Nanobody mutations at a helical surface of PaaC

The site on PaaC, a subunit of bacterial phenylacetate-CoA oxygenase, poses a problem of mixed chemistry. Its helices and loops set nonpolar side chains among charged ones, so a binder must cover greasy surface without leaving buried polar groups unpaired. The structures here are modelled, and every effect on binding is a prediction, not a measurement.

Target sequence: MKNEEALFRYAVRMGDNSLVLGHRLSEWCGHGPQLEEDIAQTNIALDLIGQARNYLTYAGEVEGKGRSEDDLAYLRTDREYLNVHLVELHKGDYAYTIARSFLFDAFHLALQQALTTSTDERLKGIAEKAVKEVAYHLRHSSEWLIRFGDGTDESHERAQNALDDLWRYTGELFVPDEAEEVLAKAGVVPHLKDIQAEWSATVDRVLKEATLKRPADGWMASGGKKGVHTEHLGPMLAEMQTLQRTYPGVEW

Starting nanobody sequence: ELQLVESGGGLVQAGGSLTVSCAASGDFIIILRMGWSRQAPGKERELVAEIGIFGSIKYADTVKGRFTISRDNAKNTLYLQMNSLKPEDTAMYYCAALVFGREGAELHWGQGTQVTVSG

Folding the sequences together gives this model.
Amino acid sequence: MKNEEALFRYAVRMGDNSLVLGHRLSEWCGHGPQLEEDIAQTNIALDLIGQARNYLTYAGEVEGKGRSEDDLAYLRTDREYLNVHLVELHKGDYAYTIARSFLFDAFHLALQQALTTSTDERLKGIAEKAVKEVAYHLRHSSEWLIRFGDGTDESHERAQNALDDLWRYTGELFVPDEAEEVLAKAGVVPHLKDIQAEWSATVDRVLKEATLKRPADGWMASGGKKGVHTEHLGPMLAEMQTLQRTYPGVEW
Amino acid sequence: ELQLVESGGGLVQAGGSLTVSCAASGDFIIILRMGWSRQAPGKERELVAEIGIFGSIKYADTVKGRFTISRDNAKNTLYLQMNSLKPEDTAMYYCAALVFGREGAELHWGQGTQVTVSG
């Protein structure tokens, strides 16, 4: 795989992860447990959509085929989306959403921090902005997870059940595809082993504070990096892309 | 609940200009994209202009170079500046918005504002 193709796929994945998670979090707008949380989830969703815009804009430029960030969002099928499975899962209850966000936020912050030293000026610049946003996202999800874990017996059980169910989706974060291997070897992006180490340290610290148990490693789901997704992505994309399909004859 | 209210329609002479607007209101609205469609009597509704989720703009071929769409995110308001108007532009102009909703993305339509271009 050439470096240009690897950059395209990497930027697409970064954009797809943020876009898909942003959409999932937006499902809570106006329906969260309290007003302050509705405001927080709205802001987090907007942050992630902005990150997706930046990464997909870069992806379109690297590709060099005239596709805009909106073209990449609206005209790609689920088989062409490269997001990890973790971000496309249903929202579940609020404990499930918080646990999913925490597991991804810990990865996303570690990754964006490492990308602030990238030799690719565009990845570096996007990461420098994203780090500030994701630091807040991780703080928010961590504080909620601790609140669930140290709350009532029911809130603790809900949080633990969510972690146990979600754990099989975390392995994919750290298994590099060809694009990630090419770019890491070239010194453009971090090695996922180093990101996994930082993620694990963050997860262990927060779960200990939340009095939650780290689930045992087992079989890990994968395929999102290759365009093979769960049943959850297709319907989401169809809804997001509906306006374009309503107006045939308009090129996007 | 999201509401879209169009305004600014009216009667204008051929060659003239008009701006229509669409104000979106409701609590906790995240507007992903917005657009303008129009429907002349006895004809199908057609897309005129649209702003995508990331701000890219598309126009129908029949209005390119004459119409300009813009969005003020602070006011949740969409504008369509129409210049060099022709009698063929006479139609009811409808605003549409794709927003995040409880069960995914939701498409909402306004009531329309009439634009009539006379002779």

The starting design, a 119-residue VHH, has no reliable placement on the target. Residues are numbered sequentially along each chain, not by an antibody scheme.

1. The F28Y+R33A+F100T candidate is predicted to bind less tightly than the starting design. It adds a hydroxyl and removes a positive charge in CDR1, and trades a CDR3 ring for a small polar side chain. Neither design docks convincingly, so contacts cannot explain the difference.

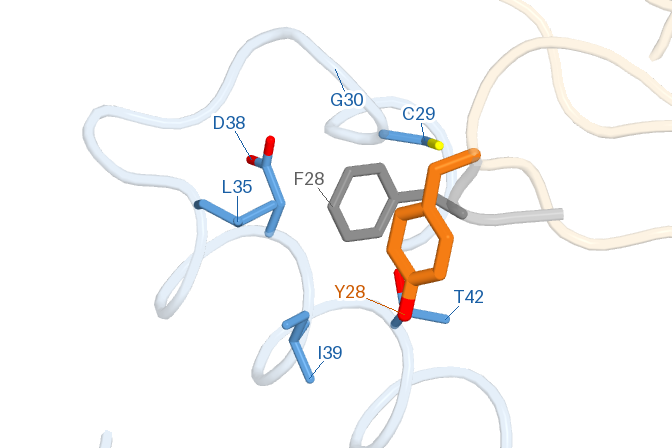
F28Y near target Cys29, Leu35, Asp38 and Thr42, with the old side chain gray, the new one orange and target residues blue. Each close-up shows one of several predicted models, with close polar atoms joined by dashes; some don't hold up in repeat predictions, and the text doesn't count them.

2. In predicted binding, I29F makes the nanobody inferior to the starting design. An aromatic ring replaces a branched side chain in CDR1, but the placement remains uncertain and offers no structural explanation.

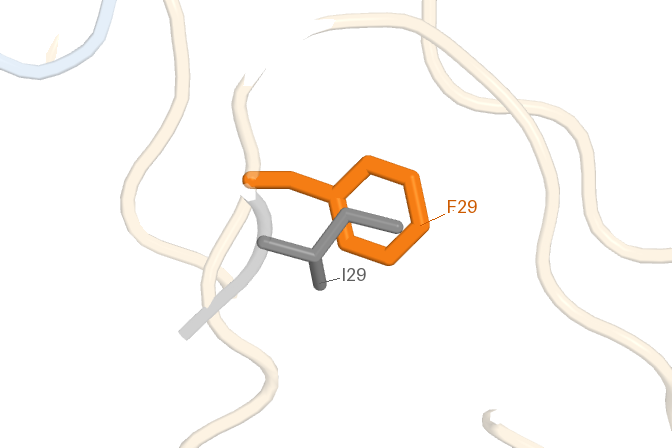
I29F, with no target residue close enough to be drawn.

3. For R33F+I53L+L98V, the computed binding outlook is negative relative to the start. CDR1 exchanges a charge for a ring, while aliphatic side chains change shape in CDR2 and shrink in CDR3. Again there is no dependable interface to interpret, and the starting design stays.

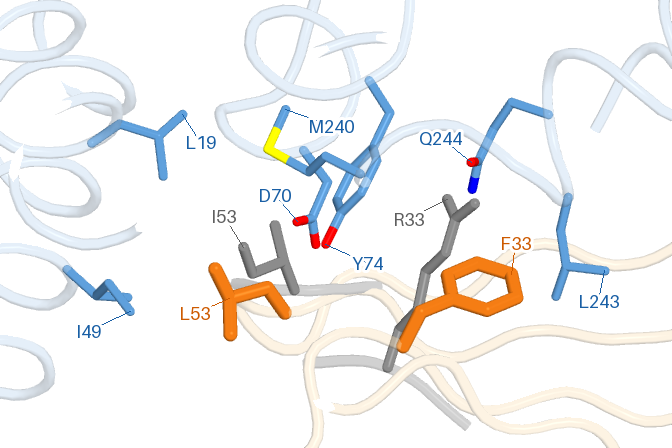
R33F and I53L with target Ile49, Asp70, Tyr74, Met240 and Gln244.

4. L32I+I53L+E106R greatly helps predicted binding, and a defined pose appears. The binder's Ile32 in CDR1 rests against target Tyr74 and Met240. Its Leu53 in CDR2 also meets Tyr74 and makes a backbone hydrogen bond to target Asp70. In CDR3, Arg106 forms a salt bridge with target Glu239, which the original glutamate might have repelled. That is an attractive explanation, but no mutation is isolated here. All three are carried forward.

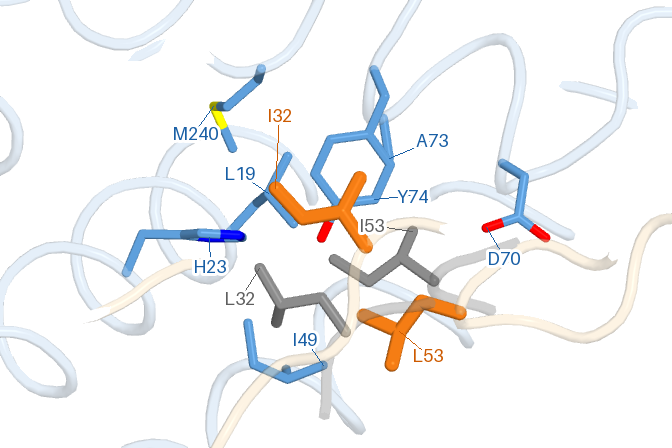
I53L and L32I with target His23, Ile49, Asp70, Tyr74 and Met240.

5. The I29A+L53R+F100I candidate is expected to bind far less tightly than the best design so far. Beforehand, the binder's Ile29 touches target Ser26, Cys29, Thr42 and Leu46, and its Phe100 touches target His23, Glu27, Met236 and Met240. Both side chains shrink, a charge replaces the leucine beside target Tyr74, and the pose is no longer defined. Lost packing and a poorly accommodated charge are both plausible causes.

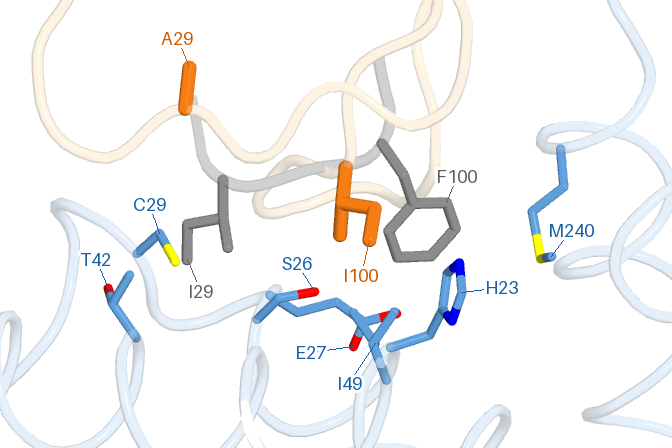
F100I and I29A with target His23, Ser26, Glu27, Cys29, Thr42 and Met240.

6. In modelled binding, I29F+R33F+M34Q is superior to the best design so far. The binder's Phe29 keeps the isoleucine's partners and adds target Ala45. Where its Arg33 lay against target Leu243, Phe33 lies against Tyr74, Leu75 and Gln244, a largely nonpolar patch that should suit a ring. Binder residue 34 makes no steady contact before or after. Elsewhere, the binder's Glu50 gains a hydrogen bond to target Gln244 and its Leu107 reaches target Thr242, while its Ile30 leaves target His23 and Ser26. Both phenylalanines appeared in earlier losing candidates, so their value may depend on an established pose. All three mutations are kept.

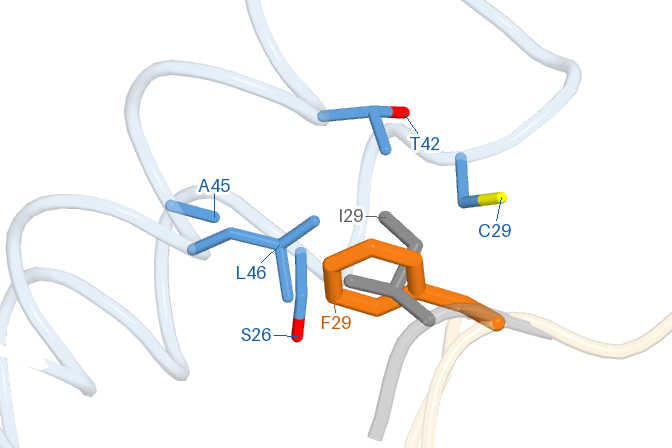
I29F with target Ser26, Cys29, Thr42, Ala45 and Leu46.

7. For F100V, the predicted outlook is positive against the best design so far. The smaller CDR3 side chain retains target His23 but gives up Glu27, Met236 and Met240. Meanwhile the binder's Phe29 reaches target Ile49, and its framework Asp61 meets target Glu251, forming a hydrogen bond between the backbones. Removing the ring may let the whole nanobody seat better. Val100 is carried forward.

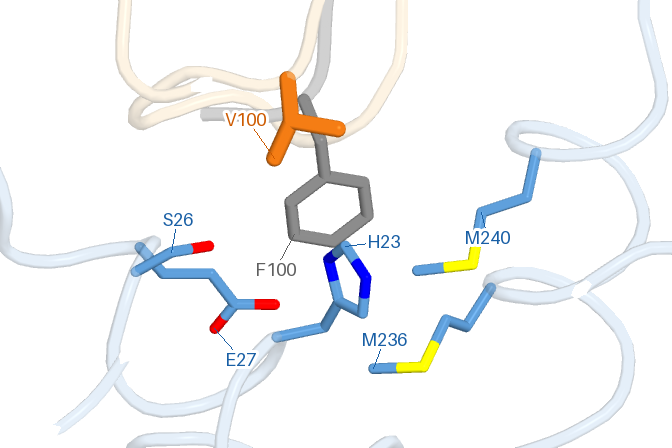
F100V with target His23, Ser26, Glu27, Met236 and Met240.

8. The F29Y candidate is predicted to bind much less tightly than the best design so far. The binder's Phe29 sits among target Ser26, Cys29, Thr42, Ala45, Leu46 and Ile49, whereas the tyrosine variant cannot be placed reliably. The only addition is a hydroxyl, which presumably lacks either room or a hydrogen-bond partner to repay its loss of water.

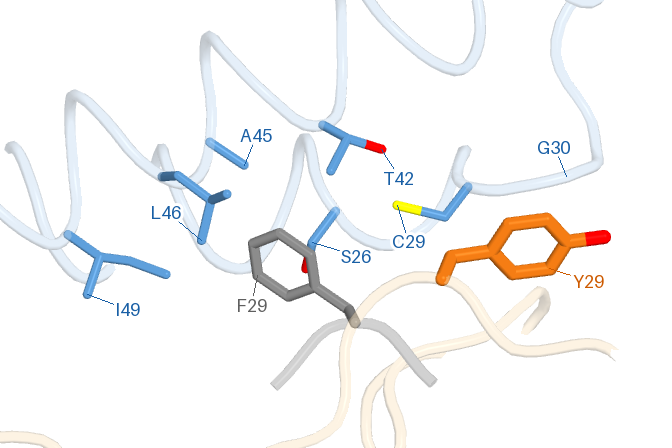
F29Y with target Ser26, Cys29, Thr42, Ala45, Leu46 and Ile49.

9. In computed binding, K58L leaves the nanobody far inferior to the best design so far. Lys58 in CDR2 forms a salt bridge with target Asp71 and lies against target Trp252. Leucine offers hydrocarbon but no charge, and the docking becomes uncertain, suggesting that lysine's reach and ion pair matter.

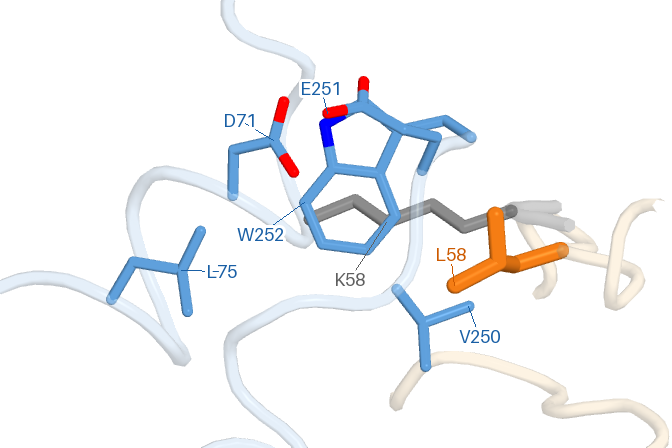
K58L with target Asp71, Leu75, Glu251 and Trp252.

10. F29L+R102A+A105I badly hurts predicted binding relative to the best design so far, although a pose survives. The binder's Leu29 keeps target Ser26, Thr42 and Leu46 but loses Cys29, Ala45 and Ile49. In CDR3, Ala102 makes a backbone hydrogen bond to target His31 in place of arginine's packing. Its neighbour Ile105 still touches target Glu239 and Met240 but lacks alanine's backbone hydrogen bond to Glu239, and the binder's Arg106 salt bridge disappears too. Binder Ile32 also exchanges target Met240 for His23. An underfilled pocket and a disturbed CDR3 could each contribute.

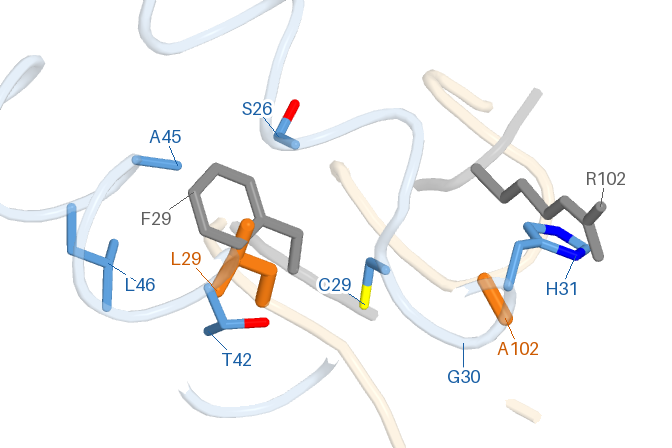
F29L and R102A with target Ser26, Cys29, His31, Thr42 and Leu46.

11. The L53V+S56I+Y59N candidate is expected to bind far more weakly than the best design so far, and has no settled pose. The binder's Ser56 hydrogen-bonds to target Asp70 through both backbone and side chain, and isoleucine has no hydroxyl to offer. Valine shortens the side chain facing target Tyr74, while the binder's Tyr59 only grazes target Glu251 and Trp252 to begin with. Losing the serine is a reasonable suspect, but the effects cannot be separated.

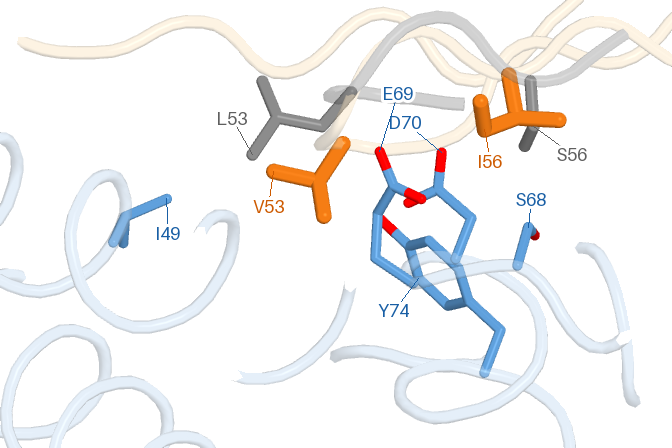
S56I and L53V with target Ile49, Ser68, Asp70 and Tyr74.

12. In predicted binding, L53H+S56R+L98N falls far below the best design so far. Polar groups replace the binder's leucines against target Tyr74 and Met240, and no dependable placement remains. Arginine could in principle pair with target Asp70, but may be too long for the space that serine occupies.

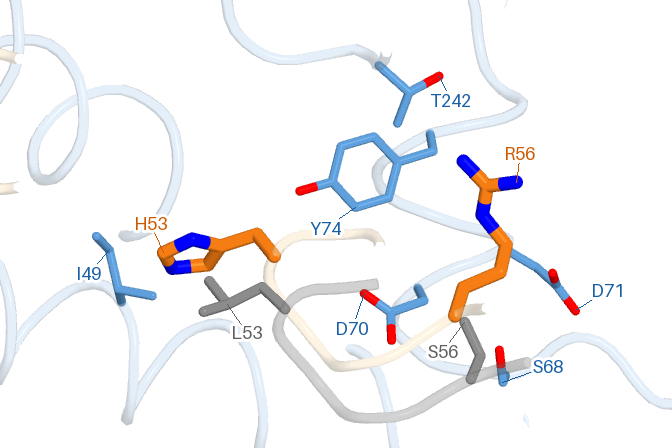
L53H and S56R with target Ile49, Asp70, Asp71 and Tyr74.

13. For F54H, the computed outlook is strongly negative against the best design so far. Phe54 in CDR2 nestles against target Ile49, Arg53, Glu69, Asp70 and Ala73, with backbone hydrogen bonds to Arg53 and Asp70. Histidine leaves the pose unresolved. Despite the charges nearby, this spot probably favors a larger nonpolar ring that covers the carbon portions of those side chains.

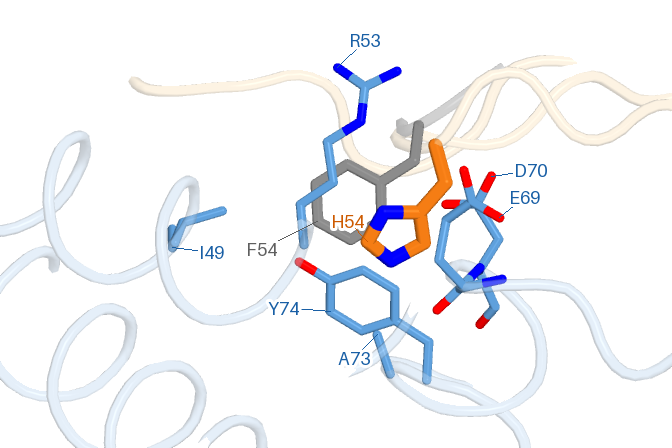
F54H laid onto the earlier design's pose, with target Ile49, Arg53, Glu69, Asp70 and Ala73.

14. F33K sharply reduces predicted binding compared with the best design so far. A flexible cation replaces the ring against target Tyr74, Leu75 and Gln244, and the nanobody loses its defined position. Arginine here was compatible with a pose in candidate 4, so charge alone is an incomplete explanation. A flat group, which lysine lacks, may be what this patch prefers.

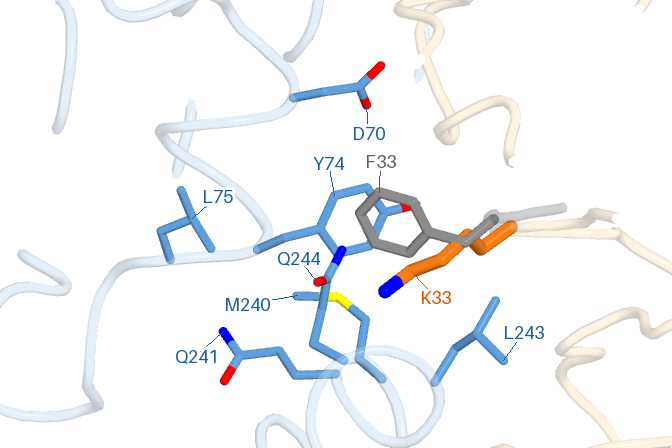
F33K with target Tyr74, Leu75, Leu243 and Gln244.

15. The F54V+S56E+G101N candidate is modelled as binding far less tightly than the best design so far, with no trustworthy pose. CDR2 loses the ring beside target Ile49 and Ala73, and an acid replaces the serine bonded to target Asp70, inviting repulsion. In CDR3, a side chain is added where Gly101 merely brushes target Ser26. Any of these could contribute.

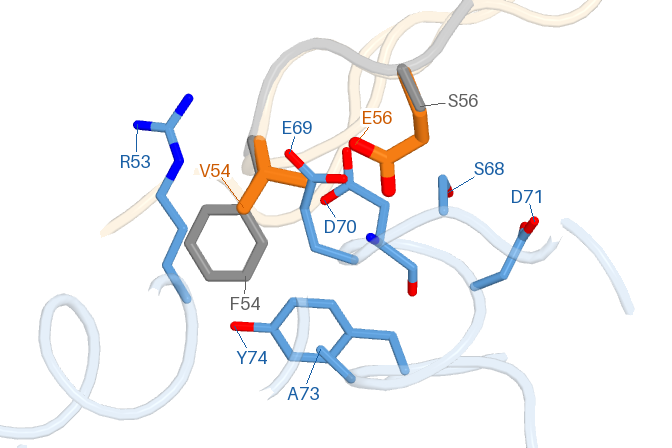
F54V and S56E laid onto the earlier design's pose, with target Arg53, Glu69, Asp70 and Ala73.

16. In expected binding, L53W makes the nanobody far inferior to the best design so far. The binder's Leu53 fits against target Tyr74 while its backbone bonds to target Asp70, but with tryptophan no clear docking emerges. The indole is probably too bulky to let CDR2 approach as closely.

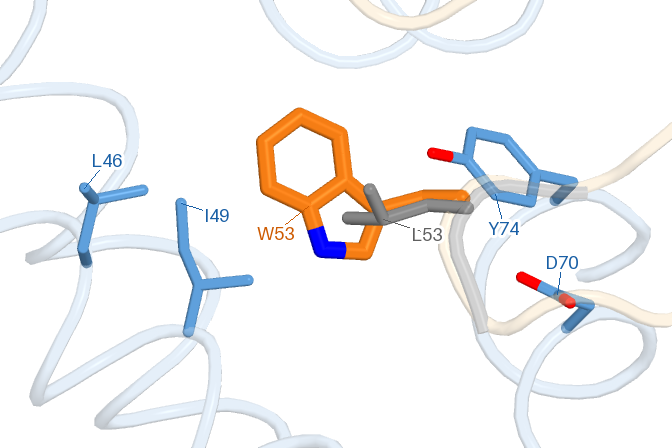
L53W with target Leu46, Ile49, Asp70 and Tyr74.

The best design overall is candidate 7, which carries I29F+L32I+R33F+M34Q+I53L+F100V+E106R and is predicted to bind far better than the start.

Its sequence: ELQLVESGGGLVQAGGSLTVSCAASGDFFIIIFQGWSRQAPGKERELVAEIGLFGSIKYADTVKGRFTISRDNAKNTLYLQMNSLKPEDTAMYYCAALVVGREGARLHWGQGTQVTVSG

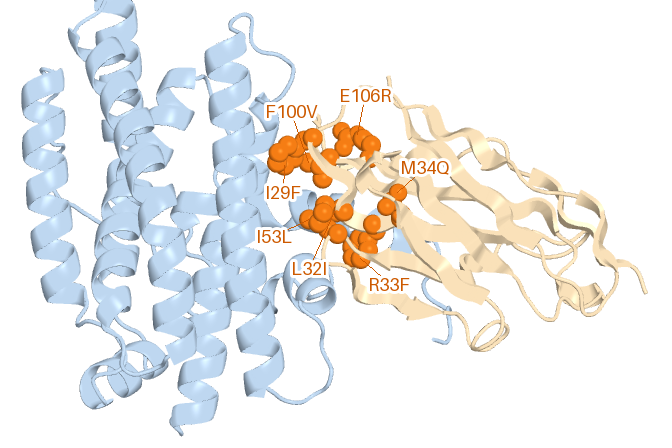
The whole final complex, with the target pale blue, the binder pale orange and side chains that differ from the start as orange spheres.

The predictions favor a binder with closely fitted nonpolar side chains. Its Phe29 fills the pocket around target Ala45 and Leu46, its Phe54 covers target Ile49 and Ala73, and its Ile32, Phe33 and Leu53 gather around target Tyr74. At binder position 100, valine is preferred to phenylalanine. Framework Leu47 and Trp109 also meet target Tyr247, though no mutation tests them.

Around this packing, the favored design gives the target's acids specific partners: a small hydroxyl at binder position 56 for Asp70, and positive side chains at 58 and 106 for Asp71 and Glu239. Single mutations argue against a more polar ring at binder position 29 or 54, lysine at 33, tryptophan at 53 and leucine at 58. Combined mutations suggest, less firmly, avoiding a small side chain at 29 or a bulky or acidic one at 56.